# Reading mutations in a minibinder for a 2Fe-2S ferredoxin-type protein

The target is a 2Fe-2S ferredoxin-type domain-containing protein from a Spirochaetales bacterium: MKINLILNGEDVTLAGDSDESLFEVLKRETPLFQTAVCCQKGTCGRCHLLLDGREVPSCLVPLYQARQREIITPEGFAHTDDHKLFRSLLDEEGLVFCTQCTDAQIFHLNAYIEQFPNPSDEELRAALSEIPCRCGSRPVLEKGLRRLIEIKEVGRAIRH

The starting binder has 64 residues and three helices: GKSLEELIQALRDYNEAFFSNQPLTPEDLREYINIFKVFKKLLEEYGFDEDEFLEELREELREQ

Modelled complex:
Amino acid sequence: MKINLILNGEDVTLAGDSDESLFEVLKRETPLFQTAVCCQKGTCGRCHLLLDGREVPSCLVPLYQARQREIITPEGFAHTDDHKLFRSLLDEEGLVFCTQCTDAQIFHLNAYIEQFPNPSDEELRAALSEIPCRCGSRPVLEKGLRRLIEIKEVGRAIRH
Amino acid sequence: GKSLEELIQALRDYNEAFFSNQPLTPEDLREYINIFKVFKKLLEEYGFDEDEFLEELREELREQ
């Protein structure tokens, strides 16, 4: 089947079987996800994207679900002000980049706070643990995320 | 052994959950893919147009 969608702000057509993994179709048909090694079980976070604003593990999403929807991938997100802000806060906290988890964590945590802008301490720690982390970056990620939540809360209060 | 009617209802339930803020675990999504593969095979066996049917399911959700 051929499907039309908006991919990182551009109209595109993807081709594949209706039940084929959206991750595999994107990897085949576009320059996206070329270095991503996906677990194909929805647990590693490396295939995550936004589908109509909802974070999903694209390796477990059939292609037809993307028809006439908008996709934002980590590559597209990296150009946004939200990514730049969070990355600058993490750099200030001493982030050491890890190819296994850091990009997936940044993407997930930004998507998380857009949906849940005021998490409890327990909810925040649960979100931090959803993507496996072996590099020890989690304390830095937590500090940067708490600062990001505060900055976004102040920004909402000023605008309203 | 699910009937065709049961598979259609399962697909509707997953589509609704997918479009809503209801959480879907990796286990839920793996089940969804399996149900969809079984359903697609049945449509092929009965000679139904897959694209037409899938579009009808999507339109039902948008009308709700």

The target site combines loops (D17–S21, K41–T43, L60–P62, R67–R69), helical Y64 and Q65, and strand residues including M1, L51, R54 and P57. All structures and binding effects here are computed, not observed in experiments. Mutations are in the binder, and each mutant is compared with the best design so far.

## F19Q/Y32I

What happens with F19Q in helix 1 and Y32I in helix 2?

Result: The mutant comes out behind in the prediction. F19 lay against target R69, while Y32 packed on target P62 and hydrogen-bonded to Y64 and Q65. The mutant cannot be placed reliably, and either lost ring could be responsible.

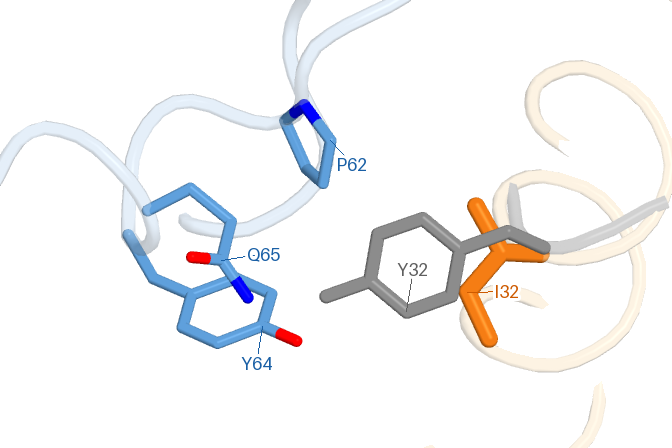
Y32I near target P62, Y64 and Q65, with the old side chain gray, the new one orange and target residues blue. In every panel, a dashed line is a polar contact in that particular model; the discussion ignores those that don't recur across predictions.

## F18M/E50A

How does F18M in helix 1 fare with E50A in helix 3?

Result: The prediction is essentially unchanged. F18 covered target L51, V56, V61 and Q65, whereas methionine only grazes that area. A50 loses a hydrogen bond to target S18, but binder D51 forms one, perhaps compensating.

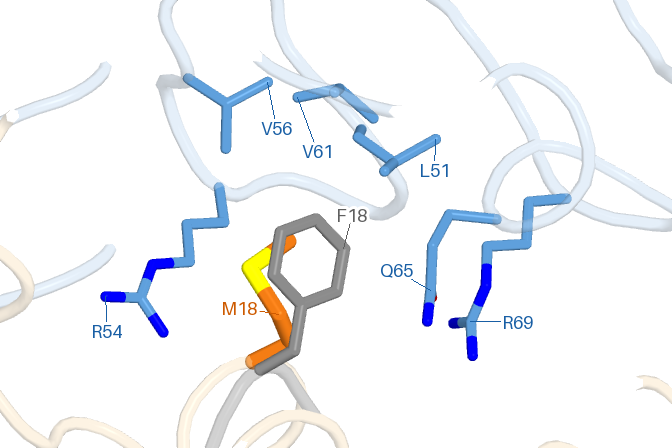
F18M near target L51, R54, V56, V61 and Q65.

## I33M/E59D

What follows from I33M in helix 2 and E59D in helix 3?

Result: The predicted effect is positive, and both mutations are kept. I33 touched target L60; the longer, flexible methionine also reaches P62. Neither acid at 59 makes steady contact here, so better nonpolar packing is a plausible, though not isolated, cause.

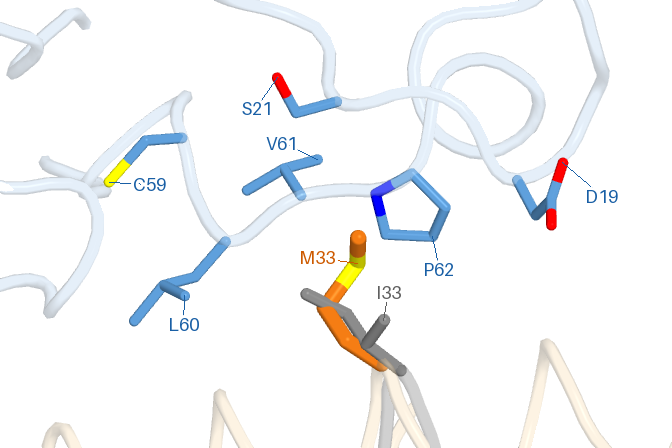
I33M near target S21, L60, V61 and P62.

## P26E/L29H

How do P26E and L29H affect helix 2?

Result: The mutant runs level in silico and is set aside. E26 keeps proline's contact with target G42 and adds T43. H29 keeps leucine's contacts with target P57 and L60 and adds V56. Wider contact brings no evident benefit.

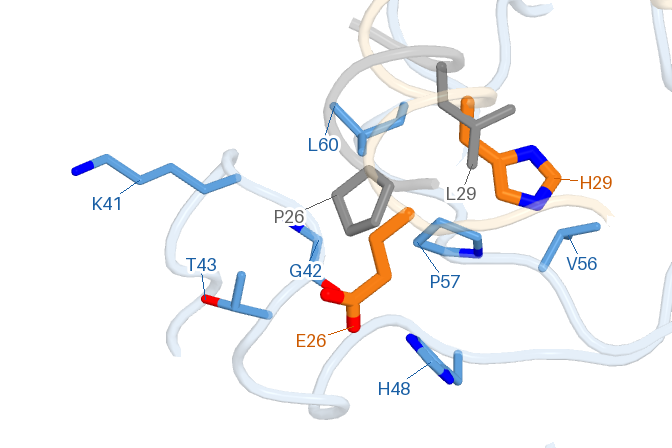
P26E and L29H near target G42, T43, V56, P57 and L60.

## M33A/K40D

What do M33A and K40D do in helix 2?

Result: The predicted loss is large, and no dependable binding pose emerges. Alanine removes most of the side chain that covered target L60 and P62. K40 hydrogen-bonded to target S18 and formed a salt bridge with D19, which aspartate would probably repel. Either change could be to blame.

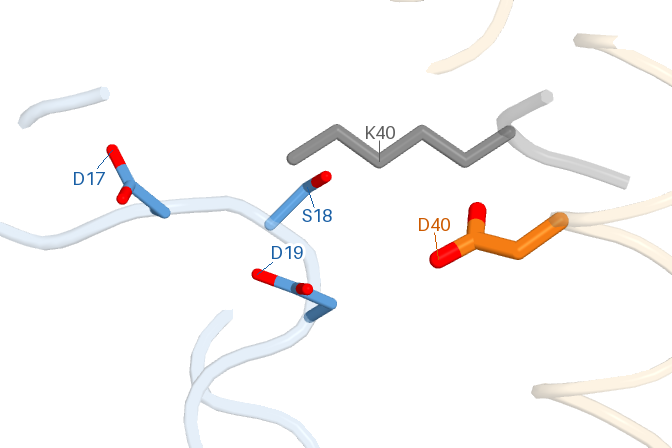
K40D near target D17, S18 and D19.

## P26V

What does P26V do alone in helix 2?

Result: The computed effect is neutral, so proline stays. Valine, also small and nonpolar, rests against target G42 just as proline does.

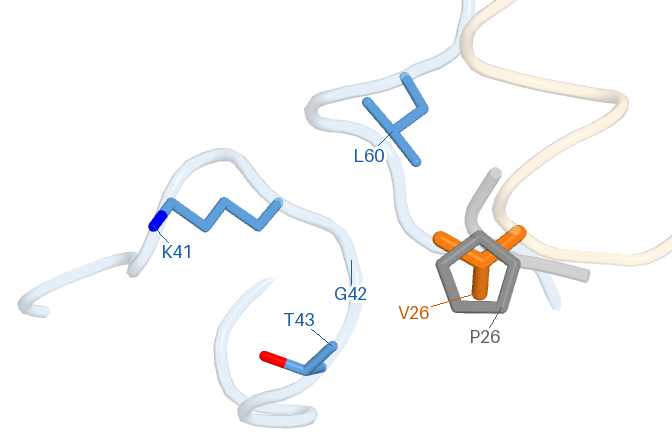
P26V near target K41, G42, T43 and L60.

## F18N/L54N

What if asparagine replaces F18 in helix 1 and L54 in helix 3?

Result: The pair is computed to be unfavorable. F18 covered target L51, V56 and V61, and L54 leaned on target Y64. The new pose is uncertain, but small polar amides probably suit these nonpolar contacts poorly.

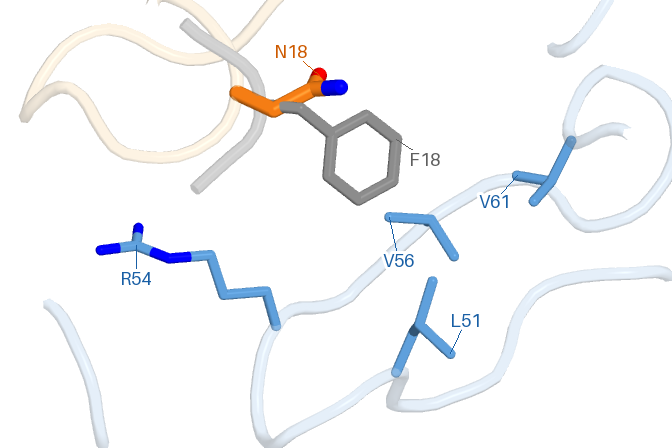
F18N near target L51, R54, V56 and V61.

## F19L/L61A

How does F19L in helix 1 fare with L61A in helix 3?

Result: There is no clear predicted change. Leucine only brushes target R69, where F19 packed, and alanine gives up L61's faint contact with the same arginine. Neither contact appears essential.

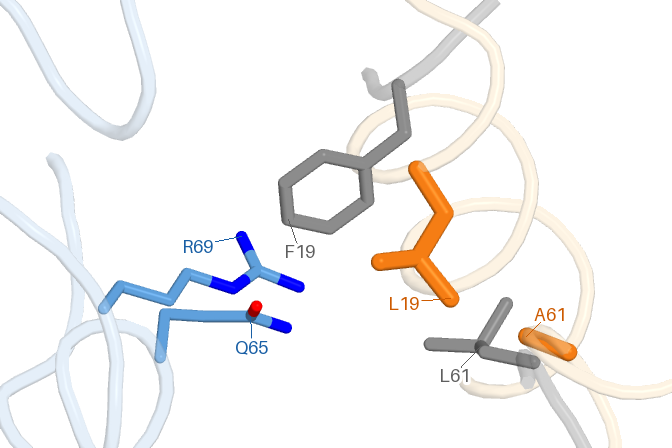
F19L and L61A near target Q65 and R69.

## R30W/M33N

What follows from R30W and M33N in helix 2?

Result: The mutant underperforms in silico. W30 still touches target L60 but loses arginine's hydrogen bond to the K41 backbone. N33 trades packing on target L60 and P62 for a hydrogen bond to the L60 backbone. Binder Y32 also loses its hydrogen bonds, suggesting a disturbance along the helix.

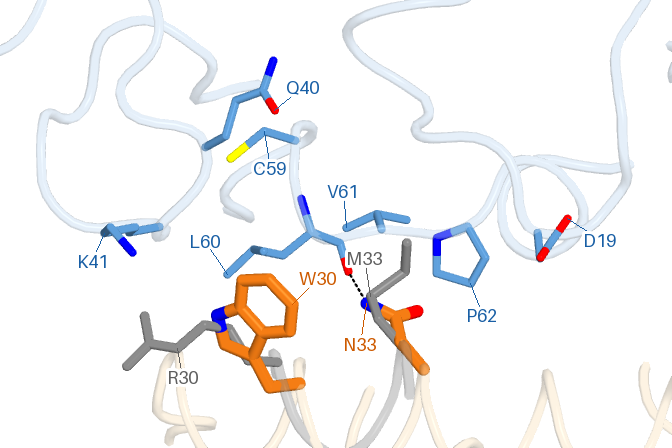
R30W and M33N near target K41, L60 and P62.

## F18I/L29I

What if isoleucine replaces F18 in helix 1 and L29 in helix 2?

Result: The predicted effect is negative. I18 loses phenylalanine's hold on target L51, V56 and V61, and I29 keeps target L60 but loses P57. Both remain hydrophobic, so reach and shape probably matter.

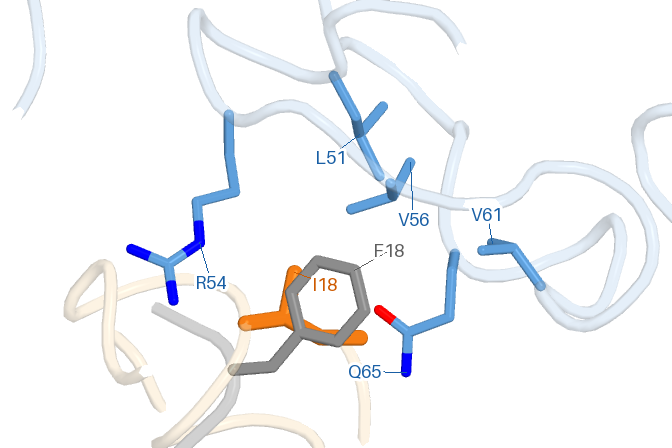
F18I near target L51, R54, V56 and V61.

## P26V/F36V

How does P26V fare alongside F36V, also in helix 2?

Result: The mutant comes out ahead in the prediction, and both mutations carry forward. V26 still meets target G42. V36 keeps phenylalanine's contacts with target D19, P62 and Y64 but releases S18. Since P26V alone was neutral, F36V or the combination likely explains the gain, perhaps through an easier fit.

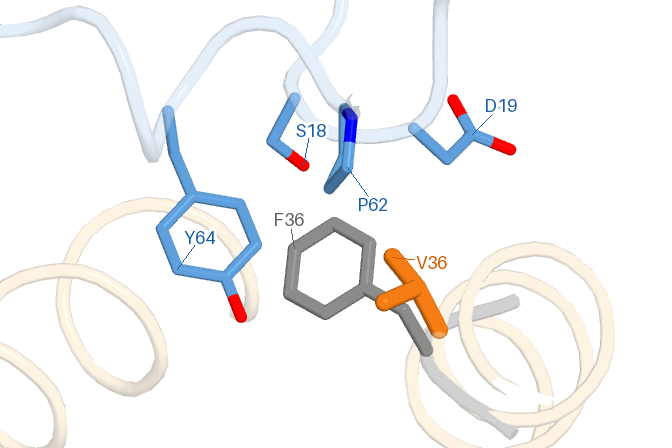
F36V near target S18, D19, P62 and Y64.

## E55I

What does E55I do in helix 3?

Result: It is computed to be favorable and is kept. Glutamate's salt bridge with target R67 disappears, but isoleucine still packs against target M1 and R67 and adds Y64. Nonpolar contact seems worth more here than the charge pair.

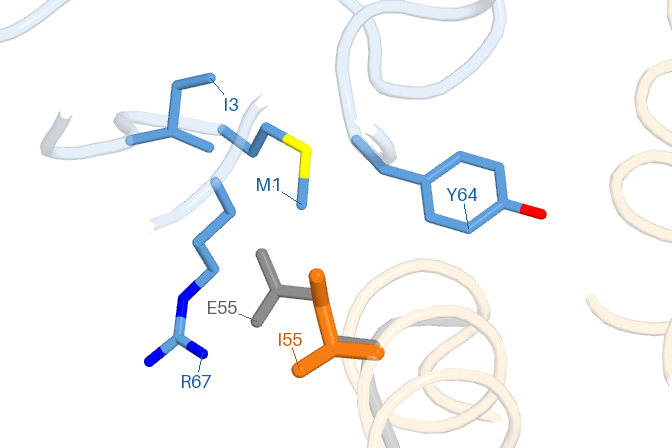
E55I near target M1, I3, Y64 and R67.

## Y32E/F53I

What happens with Y32E in helix 2 and F53I in helix 3?

Result: The prediction barely moves, and neither is adopted. E32 loses tyrosine's packing on target P62 and only skims its hydrogen-bond partners, Y64 and Q65. Position 53 has no steady target contact either way. The contacts do not explain this tolerance.

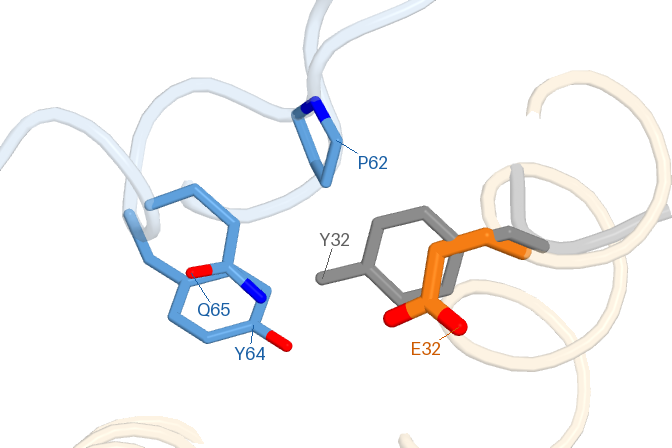
Y32E near target P62, Y64 and Q65.

## L61F

How does L61F fare in helix 3?

Result: It makes no appreciable difference in silico, so leucine stays. Neither side chain steadily reaches the target.

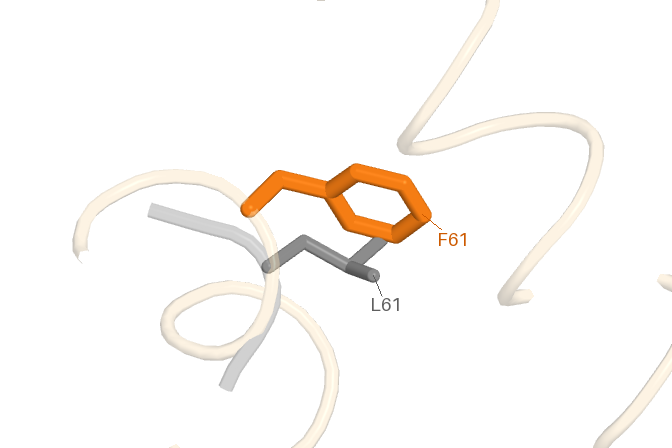
L61F, with no target residue close enough to draw.

## V36A

What does V36A do in helix 2?

Result: It gives a predicted loss. Valine touched target D19 and Y64, while alanine holds neither. Given the F36V mutant, this position appears to favor a compact side chain that still spans the gap.

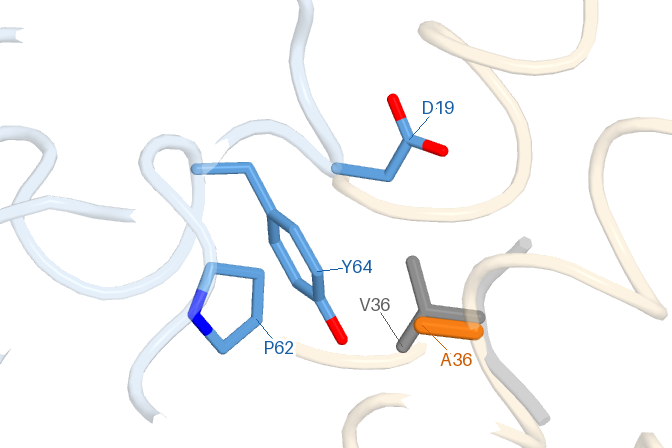
V36A near target D19, P62 and Y64.

## L43A/R58Y

What follows from L43A in helix 2 and R58Y in helix 3?

Result: The mutant outperforms in silico, and both mutations are kept. Position 43 has no steady target contact before or after. R58 placed positive charge near target R67 and R69. Tyrosine preserves packing on target Y64, Q65 and R67 and hydrogen-bonds to R69. Relieving repulsion plausibly helps, though L43A may contribute.

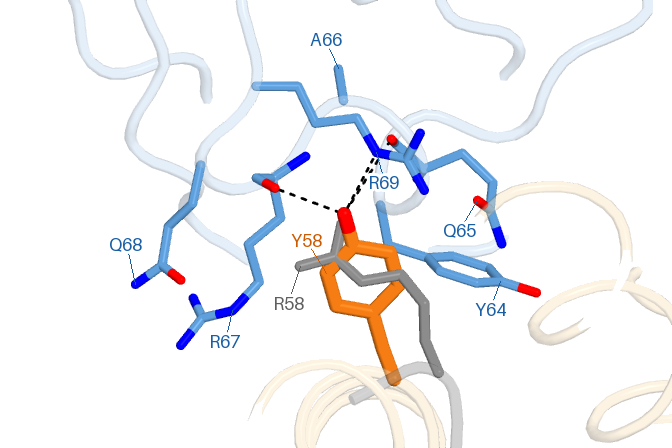
R58Y near target Y64, Q65, R67 and R69.

## What the target wants

The best design overall carries P26V/I33M/F36V/L43A/E55I/R58Y/E59D: GKSLEELIQALRDYNEAFFSNQPLTVEDLREYMNIVKVFKKLAEEYGFDEDEFLIELYDELREQ

It comes out far ahead of the start in the prediction, with a confidently modelled interface.

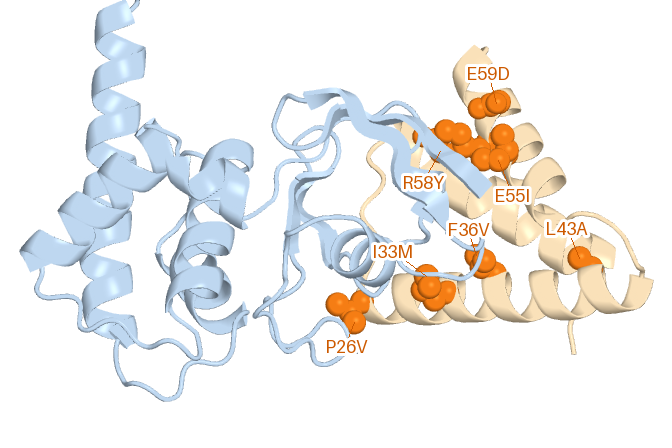
The final complex, with the target pale blue, the binder pale orange and side chains that differ from the start as orange spheres.

The predictions favor nonpolar side chains of the right reach. In helix 1, binder F18 covers target L51 and V61, and methionine is tolerated in its place. Along helix 2, L29 meets target P57 and L60, long M33 spans target L60–P62, and compact V36 fits between target D19 and P62. In helix 3, L54 rests on target Y64, I55 on target M1 and R67, and uncharged, aromatic Y58 lies along target Y64–R69.

Polar contacts accompany this packing: binder R30 bonds to the target K41 backbone, K40 pairs with target D19, and D59 now pairs with target R67. Binder Y32 bonds to target Y64 and Q65, although it appears replaceable by glutamate. Positions 26 and 61 seem permissive.

The predictions argue against alanine at binder position 36. Less certainly, because these changes came in pairs, they disfavor asparagine or isoleucine at 18, alanine or asparagine at 33, an acid at 40 facing target D19, and positive charge at 58 beside the target's arginines.